# Fitting an antibody to the sheet face of ribosomal protein bS6

This site asks a binder to deal with two kinds of chemistry at once. Its β-strands expose methionine, isoleucine and aromatic side chains right beside glutamate, lysine and arginine, so covering the apolar surface risks stripping water from a charge. The target is small ribosomal subunit protein bS6 from Onion yellows phytoplasma, and the binder is an antibody Fv.

Target: MKKYEIMYILRPNLDSKDVKKINDTLQNVFLQAPNQILEQNEIGLKDLAYLIDNHKKGYYNWLMVKADNDAVLEFNRIVKITEEIIRFIFIKDKE

Starting Fv: VH: QLQLQESGPGLVKPSETLTLTCTVSGGSLSSEHIYLVWIRQPPGKGLEWIGHIRYGGSTYYNPSLKSRVTVSVDTSKNQFSLKLNSVAATDTALYYCARYFWFEDLLLQSIWGQGTLVTVSS VL: QSALTQPASVSGSPGQSITISCTGTSSDIGSNDLVSWYQQHPGKAPELMIYKVSLRNSGVSDRFSGSKSGNTASLTISGLQAEDEADYYCSSLTSSGTYVFGGGTKLTVL

Predicted structure:
């Protein structure tokens, strides 16, 4: 079990139902024991630091989790097949 | 959802130590992207940054207060605290705690408590 | 002495545009993009309006815009409305790691 911080950014112009569906799908990866969501933070629509796919804005979501390797692999699998995600970053805790 | 609440004494005598605590609900303190901040506002005056701390990182203080101030974190209680020594009447202010989220030099989120009034009086 | 300088007050009529200035040093503003603007209504905590000079916080009207030129950052409010009457503060996270606020500007809508 390791601590991870995850930023995933959705493209702008998604309706709230689509955002909720994607967020629920991704967060459900970490709801199975022994995994734990320490924080779910729907930061929302913000400007991007640089253009991504000609978008100037993105819908920022941040997670802090304690997760095993299987959960991390499953999260990565889902991210790769979710076209609405324009960027994601995993940050592994140093300890 | 994510909320911050200040707590502490409303009245402190001169020369004593002021201790305030900020309780964070619905969020974590334990990230290098999270800055835990204390700000004050004397009645009728402007905002003054007191100091901030980043988990696993540096602590920074306002130079005018640096000799008297300490900011600390208690992750087991999901709280962070302000200690201000040797208070005077000029330390009378509305004290705010805040949680800033910085990512790639973007201040993406700034969440403040409602503030708590501290009066320094004999 | 790293305080950011703002005018004490500005005023404008409904529908017009006003600009609030925030002047610092090169390390505060000129060479530093970590500049923010906060709005504070009486009896309430400040709310983040603009970050990184010109980026609007979520839910902030596009009537609010930020910019900088040299050592001066500016907040412009177009289409001025009565609800814009508030105190406005600029802030900077300097390269030395300190966070500074401007003295604040009271906006009056005439």
């Amino acid at each position: 079990m390791k601590k991870y911080e995850i930023m995933y950014i959705l493209r702008p112009n998604l309706d709230s139902k689509d955002v909720k569906k994607i967020n629920d799908t991704l967060q459900n990866v970490f709801l199975q024991a022994p995994n734990q969501i320490l924080e779910q933070n729907e930061i929302g629509l913000k400007d991007l630091a640089y253009l991504i796919d000609n978008h100037k804005k993105g819908y920022y979501n941040w997670l802090m989790v304690k997760a095993d390797n299987d959960a991390v692999l499953e999260f990565n699998r889902i991210v790769k097949i979710t076209e609405e995600i324009i960027r994601f970053i995993f940050i592994k805790d140093k300890e | 959802q994510l909320q911050l609440q200040e707590s502490g004494p409303g009245l402190v005598k001169p020369s004593e130590t002021l201790t305030l605590t900020c309780t964070v609900s619905g969020g974590s303190l334990s990230s290098e992207h999270i800055y835990l901040v204390w700000i004050r506002q004397p009645p009728g005056k402007g905002l003054e940054w007191i100091g901030h701390i980043r988990y696993g990182g540096s602590t920074y203080y306002n130079p005018s207060l640096k000799s008297r101030v300490t900011v600390s974190v208690d992750t087991s209680k999901n709280q962070f605290s302000l200690k201000l020594n040797s208070v005077a009447a000029t330390d009378t202010a509305l004290y705010y705690c805040a949680r800033y989220f910085w990512f790639e030099d973007l201040l993406l989120q700034s969440i403040w408590g409602q503030g708590t009034l501290v009066t320094v009086s004999s | 002495q790293s305080a950011l300088t703002q005018p004490a007050s500005v005023s404008g009529s409904p529908g017009q545009s006003i600009t609030i200035s925030c002047t610092g040093t090169s390390s505060d503003i000129g060479s530093n993009d970590l500049v923010s603007w906060y709005q504070q209504h009486p009896g309430k905590a400040p709310e983040l309006m603009i970050y990184k000079v010109s980026l609007r916080n979520s839910g902030v009207s596009d009537r609010f815009s930020g910019s900088k030129s040299g050592n001066t950052a500016s907040l412009t409010i177009s289409g001025l409305q009565a609800e814009d009457e508030a105190d406005y503060y600029c802030s900077s996270l300097t390269s030395s790691g300190t966070y500074v606020f401007g003295g604040g500007t009271k906006l009056t809508v005439l």

All structures are predicted, and changes in binding are judged by a computed score, with nothing measured in the lab. Numbering is sequential along each chain and follows no antibody scheme. Binder residues are marked VH or VL, and unmarked residues are the target's. Each candidate is built from and compared with the reference, the best design so far.

## 1. VH Gly27Ile

VH Gly27, in CDR-H1, only grazes Glu39. With isoleucine there, the candidate is far inferior by the score. It cannot be docked with confidence, so contacts offer no explanation, though the loop may need glycine's backbone freedom.

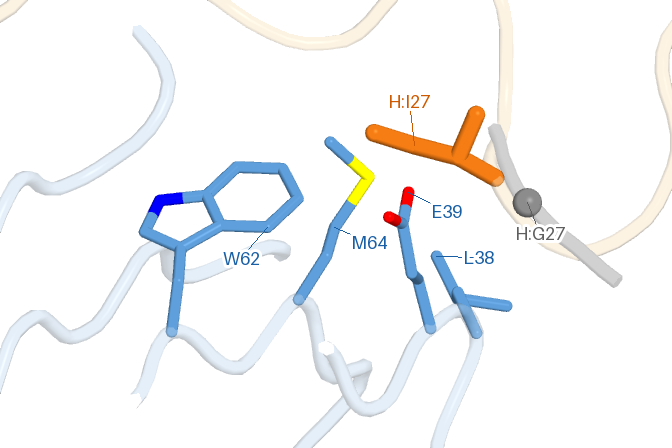
VH Gly27Ile laid onto the reference pose, with the old residue gray, the new one orange, and target Leu38, Glu39, Trp62 and Met64 blue. Each close-up shows one of several predicted models, with close polar atoms joined by dashes; the text counts only contacts that most of the models share.

## 2. VH Leu108Asp and VL Asn57Trp

VH Leu108, in CDR-H3, lies against Ile43, Lys46 and Tyr60, and its backbone hydrogen-bonds to Lys46. VL Asn57, in CDR-L2, also bonds to that lysine. The pair proves far inferior, with no reliable binding geometry. Burying a carboxylate in place of leucine is a plausible cost, but the bulky tryptophan could also be responsible.

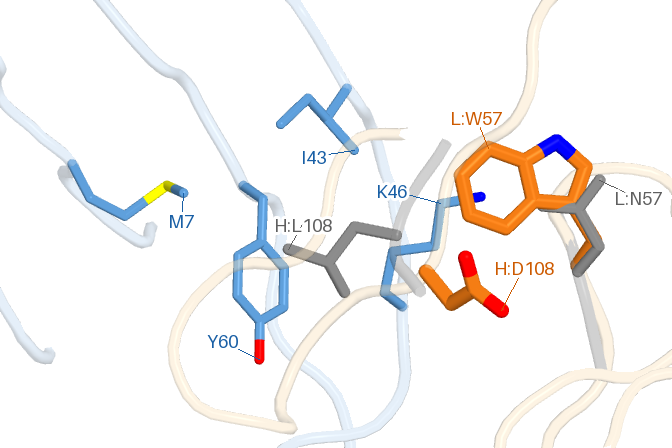
VH Leu108Asp and VL Asn57Trp laid onto the reference pose, with Met7, Ile43, Lys46 and Tyr60.

## 3. VH Glu32Thr and VL Leu55Arg

VH Glu32, in CDR-H1, has no steady partner, while VL Leu55, in CDR-L2, rests on Asp47. By the score, this candidate is inferior. Neither new side chain holds a contact, and VH Phe101 loses Ile43, so packing seems to be given up for nothing in return.

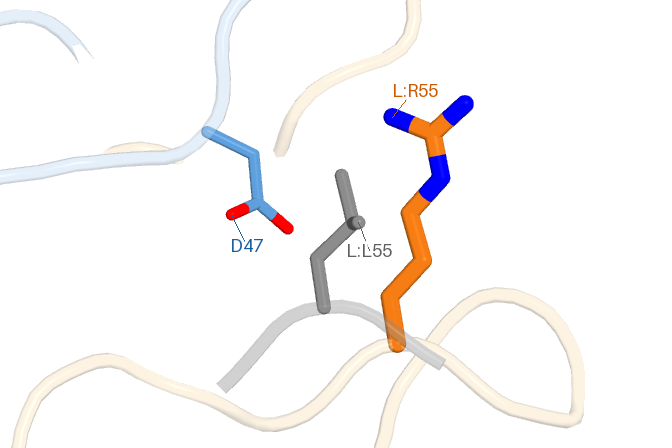
VL Leu55Arg shown with Asp47.

## 4. VH Ser28Phe

VH Ser28, in CDR-H1, touches Glu39 and Met64 and makes a backbone hydrogen bond to Glu39. Phenylalanine is inferior. The ring meets Glu39, Asn41 and Trp62, but the backbone bond disappears, as does the salt bridge from VH Arg99 to Glu39. It is probably too large to fit without displacing its neighbours.

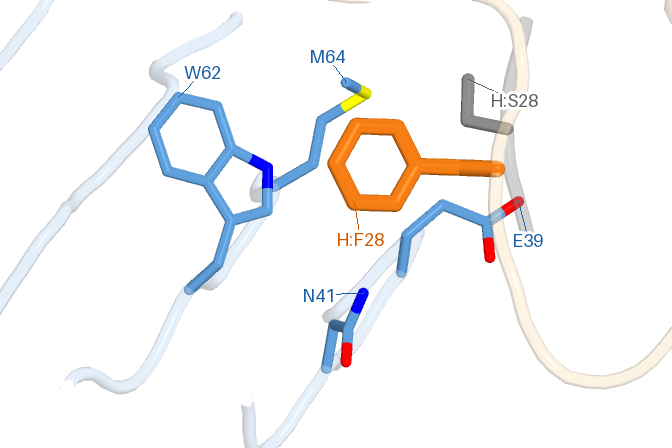
VH Ser28Phe among Glu39, Asn41, Trp62 and Met64.

## 5. VH Glu32Asn and VL Ser58Asp

VH Glu32 is unengaged, and VL Ser58 brushes Leu45 and Lys46. The result is inferior to the reference. VL Asp58 forms a salt bridge with Lys46 and VH Asn32 just reaches Glu5, but the bridge between VH Arg99 and Glu39 breaks. The new ion pair may not repay the losses elsewhere.

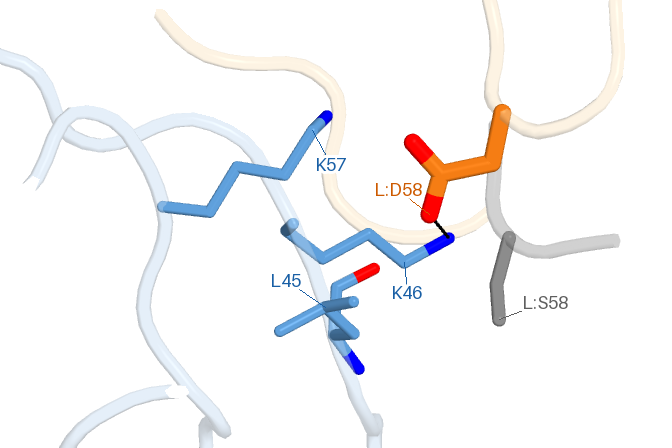
VL Ser58Asp with target Leu45, Lys46 and Lys57.

## 6. VH Phe101Tyr

VH Phe101, in CDR-H3, sits on Met7, Ile43 and Trp62. Adding one hydroxyl makes the candidate far inferior by the score and leaves its placement uncertain. This apolar patch likely offers the hydroxyl neither room nor a partner.

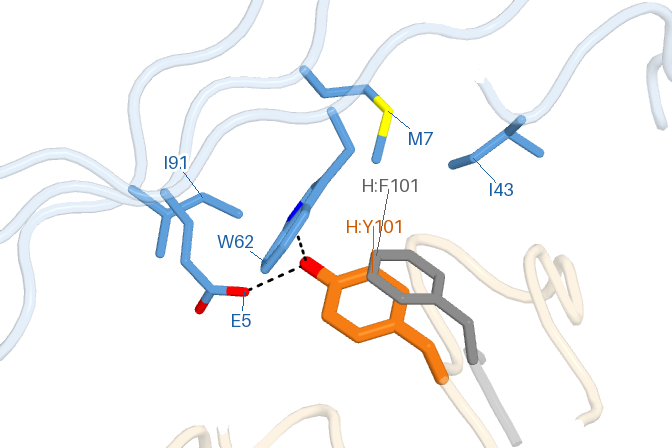
VH Phe101Tyr with Glu5, Met7, Ile43, Trp62 and Ile91.

## 7. VH Leu108Glu and VL Leu55Arg

VH Leu108 covers Ile43, Lys46 and Tyr60, and VL Leu55 contacts Asp47. Charging both gives a far inferior candidate with no trustworthy pose. The VL arginine accompanies a smaller drop in candidate 3, which suggests, without proving it, that an acid at VH 108 is the greater problem.

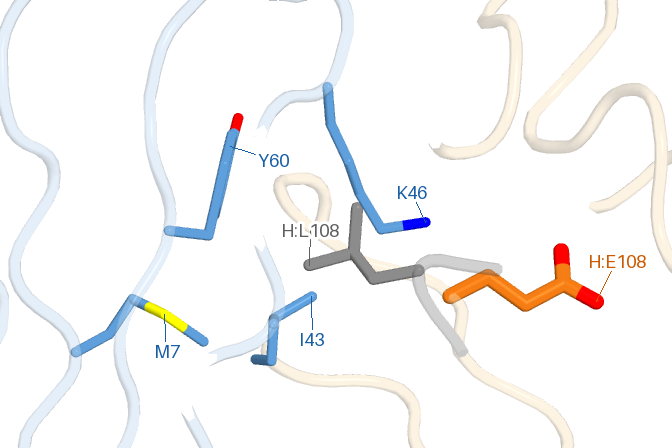
VH Leu108Glu with Met7, Ile43, Lys46 and Tyr60.

## 8. VH Ser28Ile

VH Ser28 offers Glu39 and Met64 only a small side chain. Isoleucine is superior by the score, and this candidate becomes the reference. It keeps the backbone bond to Glu39 and extends the packing to Leu38 and Trp62, apparently filling the space without the disruption that phenylalanine causes. Across the interface, VL Arg56 gains a backbone bond with Asp47.

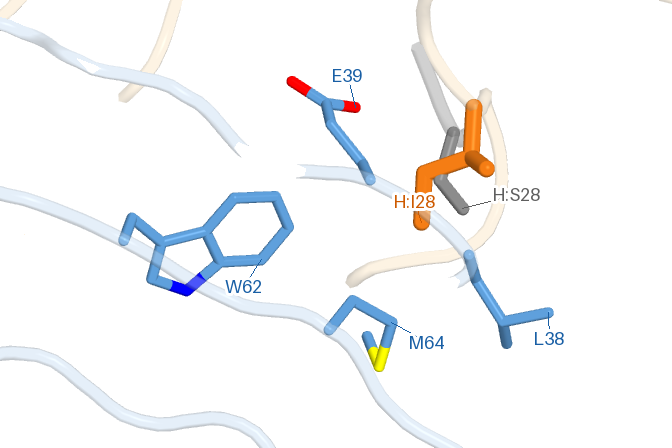
VH Ser28Ile among Leu38, Glu39, Trp62 and Met64.

## 9. VH His33Tyr and VL Leu55Phe

VH His33, in CDR-H1, hydrogen-bonds to Glu5, and VL Leu55 now spans Asp47, Leu48 and Ala49. The double mutation comes out far inferior. VL Phe55 keeps those partners, but VH Tyr33 merely skims Ile91, the pose shifts, and VH Ile28 leaves Leu38 and Glu39. This background seems unable to seat the larger rings without moving.

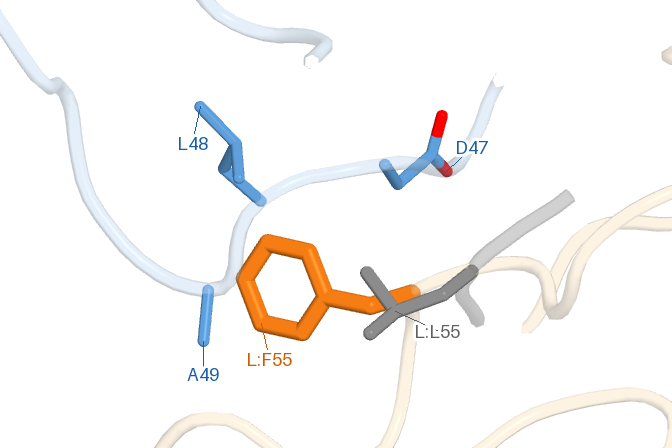
VL Leu55Phe with Asp47, Leu48 and Ala49.

## 10. VH Glu32Arg and VL Asn57Asp

In the reference, VH Glu32 lightly touches Glu5, a like charge, and VL Asn57 hydrogen-bonds to Lys46. This candidate is superior, and both mutations carry forward. VH Arg32 forms salt bridges with Glu5 and Asp93, VL Asp57 forms one with Lys46, and VH His33 settles against Glu5 and Trp62. Charge complementarity is the likely reason, although the two contributions cannot be separated.

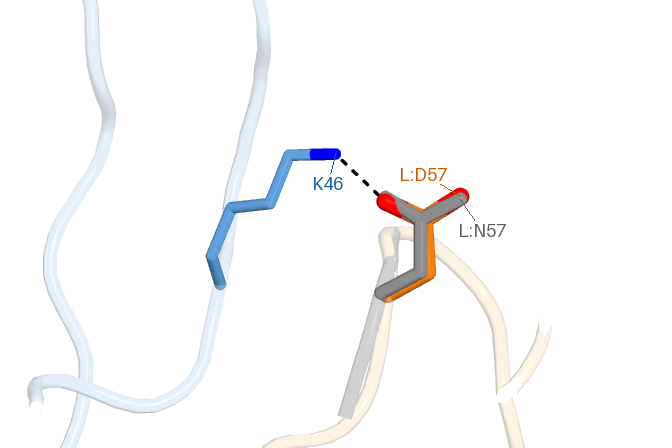
VL Asn57Asp shown with Lys46.

## 11. VL Tyr51His and VL Leu55Ile

The framework residue VL Tyr51 leans on Lys46 and bonds to the Asp47 backbone, while VL Leu55 covers Asp47 through Ala49. The score is essentially unchanged, and the reference stays. VL His51 makes no lasting contact and VL Ile55 retains only Asp47, but added CDR-H3 packing, including VH Phe103 on Tyr60, may compensate.

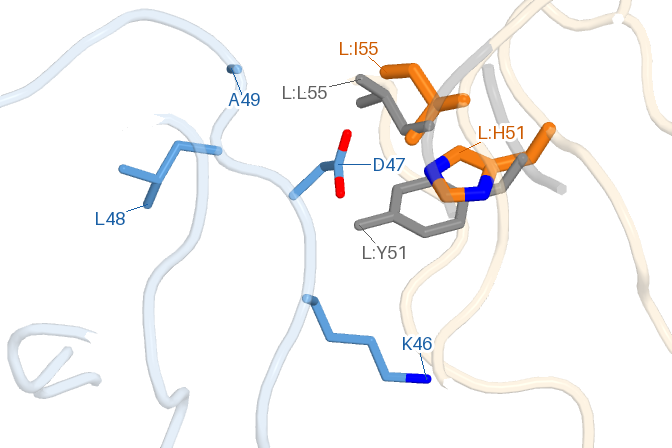
VL Tyr51His and VL Leu55Ile with Lys46, Asp47, Leu48 and Ala49.

## 12. VH Ile28Ser and VL Asp57Asn

These mutations restore two starting residues. VH Ile28 contacts Leu38, Glu39, Trp62 and Met64, and VL Asp57 pairs with Lys46. The reversion is inferior by the score. Only hydrogen bonds to Glu39 and Lys46 remain at these positions, and VH Arg32 loses its bridge to Glu5, hinting that the CDR-H1 contacts support one another.

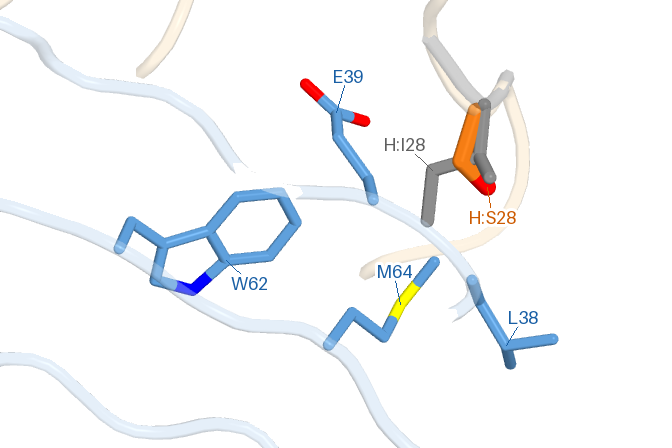
VH Ile28Ser with Leu38, Glu39, Trp62 and Met64.

## 13. VH His33Tyr and VL Leu55Phe

The mutations of candidate 9 are applied to the current reference. Here VH His33 bonds to Glu5 and lies against Glu5 and Trp62, and VL Leu55 covers Asp47 through Ala49. This time the pair is superior and is carried forward. VH Tyr33 packs against Glu5 and Trp62, VL Phe55 touches only Asp47, VH Ser31 regains a bond to Glu5, and VH Arg32 reaches Ile91. The two backgrounds differ only by VH Arg32 and VL Asp57, whose salt bridges perhaps hold the pose while the rings settle.

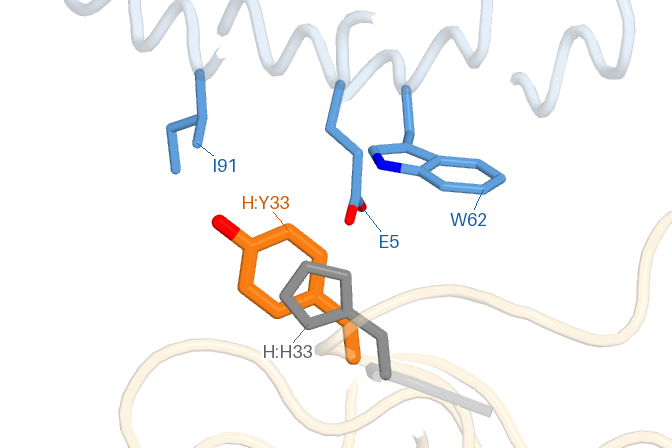
VH His33Tyr with Glu5, Trp62 and Ile91.

## 14. VH Glu104Phe and VH Gln109Asn

In CDR-H3, VH Glu104 makes a salt bridge with Arg87, and VH Gln109 hydrogen-bonds to Asn41. Replacing them is far inferior by the score. VH Phe104 finds Ile89, while the shorter VH Asn109 scarcely reaches Asn41 and Ile43. One apolar contact seems a poor exchange for two polar links, though either loss could dominate.

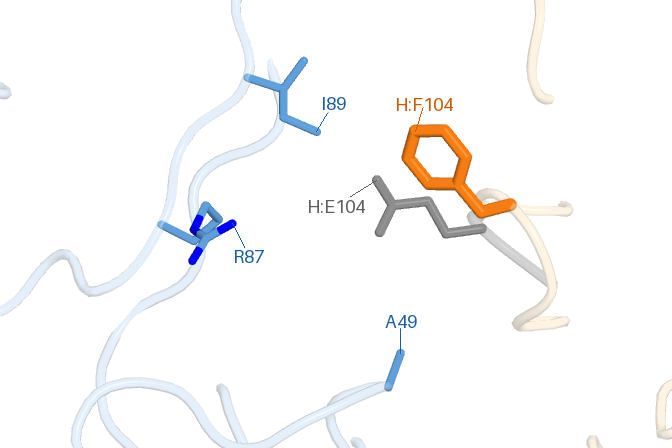
VH Glu104Phe with Ala49, Arg87 and Ile89.

## 15. VH Leu108Tyr and VL Phe55His

VH Leu108 still sits among Ile43, Lys46 and Tyr60, and VL Phe55 rests on Asp47. The candidate ranks as far inferior. Yet VH Tyr108 keeps leucine's contacts and adds hydrogen bonds to Tyr60 and the Asp47 backbone, and VL His55 bonds to Asp47. VL Tyr51 loses its bonds to Asp47 and VH Phe103 leaves Arg87, but the contacts do not readily explain so large a drop.

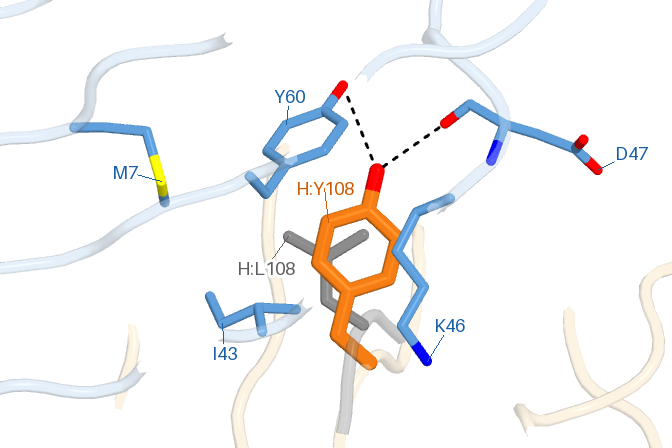
VH Leu108Tyr with Met7, Ile43, Lys46, Asp47 and Tyr60.

## 16. VH Ile28Asn and VH Gln109Thr

VH Ile28 lies against Leu38, Glu39, Trp62 and Met64, and VH Gln109 bonds to Asn41. By the score, the pair is far inferior. VH Asn28 engages only Glu39, and VH Thr109 no longer bonds to Asn41. Lost apolar packing and shorter reach may both contribute.

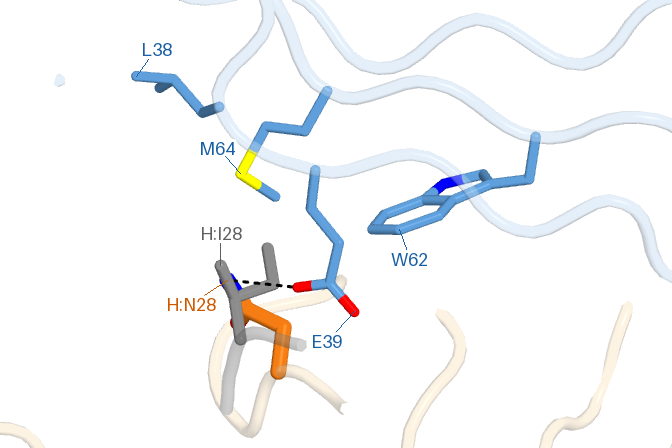
VH Ile28Asn with Leu38, Glu39, Trp62 and Met64.

## What the target asks of a binder

Candidate 13 is the best overall, far superior to the start by the score and with a confidently predicted interface. It carries VH Ser28Ile, VH Glu32Arg, VH His33Tyr, VL Leu55Phe and VL Asn57Asp.

Final Fv: VH: QLQLQESGPGLVKPSETLTLTCTVSGGILSSRYIYLVWIRQPPGKGLEWIGHIRYGGSTYYNPSLKSRVTVSVDTSKNQFSLKLNSVAATDTALYYCARYFWFEDLLLQSIWGQGTLVTVSS VL: QSALTQPASVSGSPGQSITISCTGTSSDIGSNDLVSWYQQHPGKAPELMIYKVSFRDSGVSDRFSGSKSGNTASLTISGLQAEDEADYYCSSLTSSGTYVFGGGTKLTVL

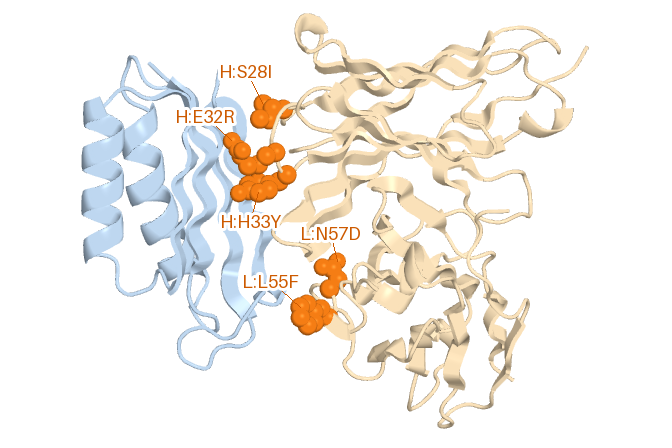
The whole final complex, with the target pale blue, the binder pale orange and the side chains that differ from the start as orange spheres.

The predictions favor an apolar centre of closely fitted side chains. VH Phe101 and VH Phe103 cover the patch around Met7, VH Leu108 lies on Ile43 and Tyr60, and a branched aliphatic residue at VH 28 reaches Trp62 and Met64 while keeping its backbone bond to Glu39.

Around that centre they favor matched charges: VH Arg32 with Glu5 and Asp93, VH Arg99 with Glu39, VH Glu104 with Arg87, and VL Asp57 with Lys46. VH 109 appears to need glutamine's length to bond with Asn41. The aromatic pair at VH 33 and VL 55 is favored only with VH Arg32 and VL Asp57 already present.

They disfavor isoleucine in place of VH Gly27, phenylalanine at VH 28 and a hydroxyl on VH Phe101. Acids or tyrosine at VH 108 and arginine at VL 55 also look unfavorable, although these appear only in paired mutations. An added hydrogen bond or salt bridge is no guarantee of better predicted binding when existing contacts are lost along the way.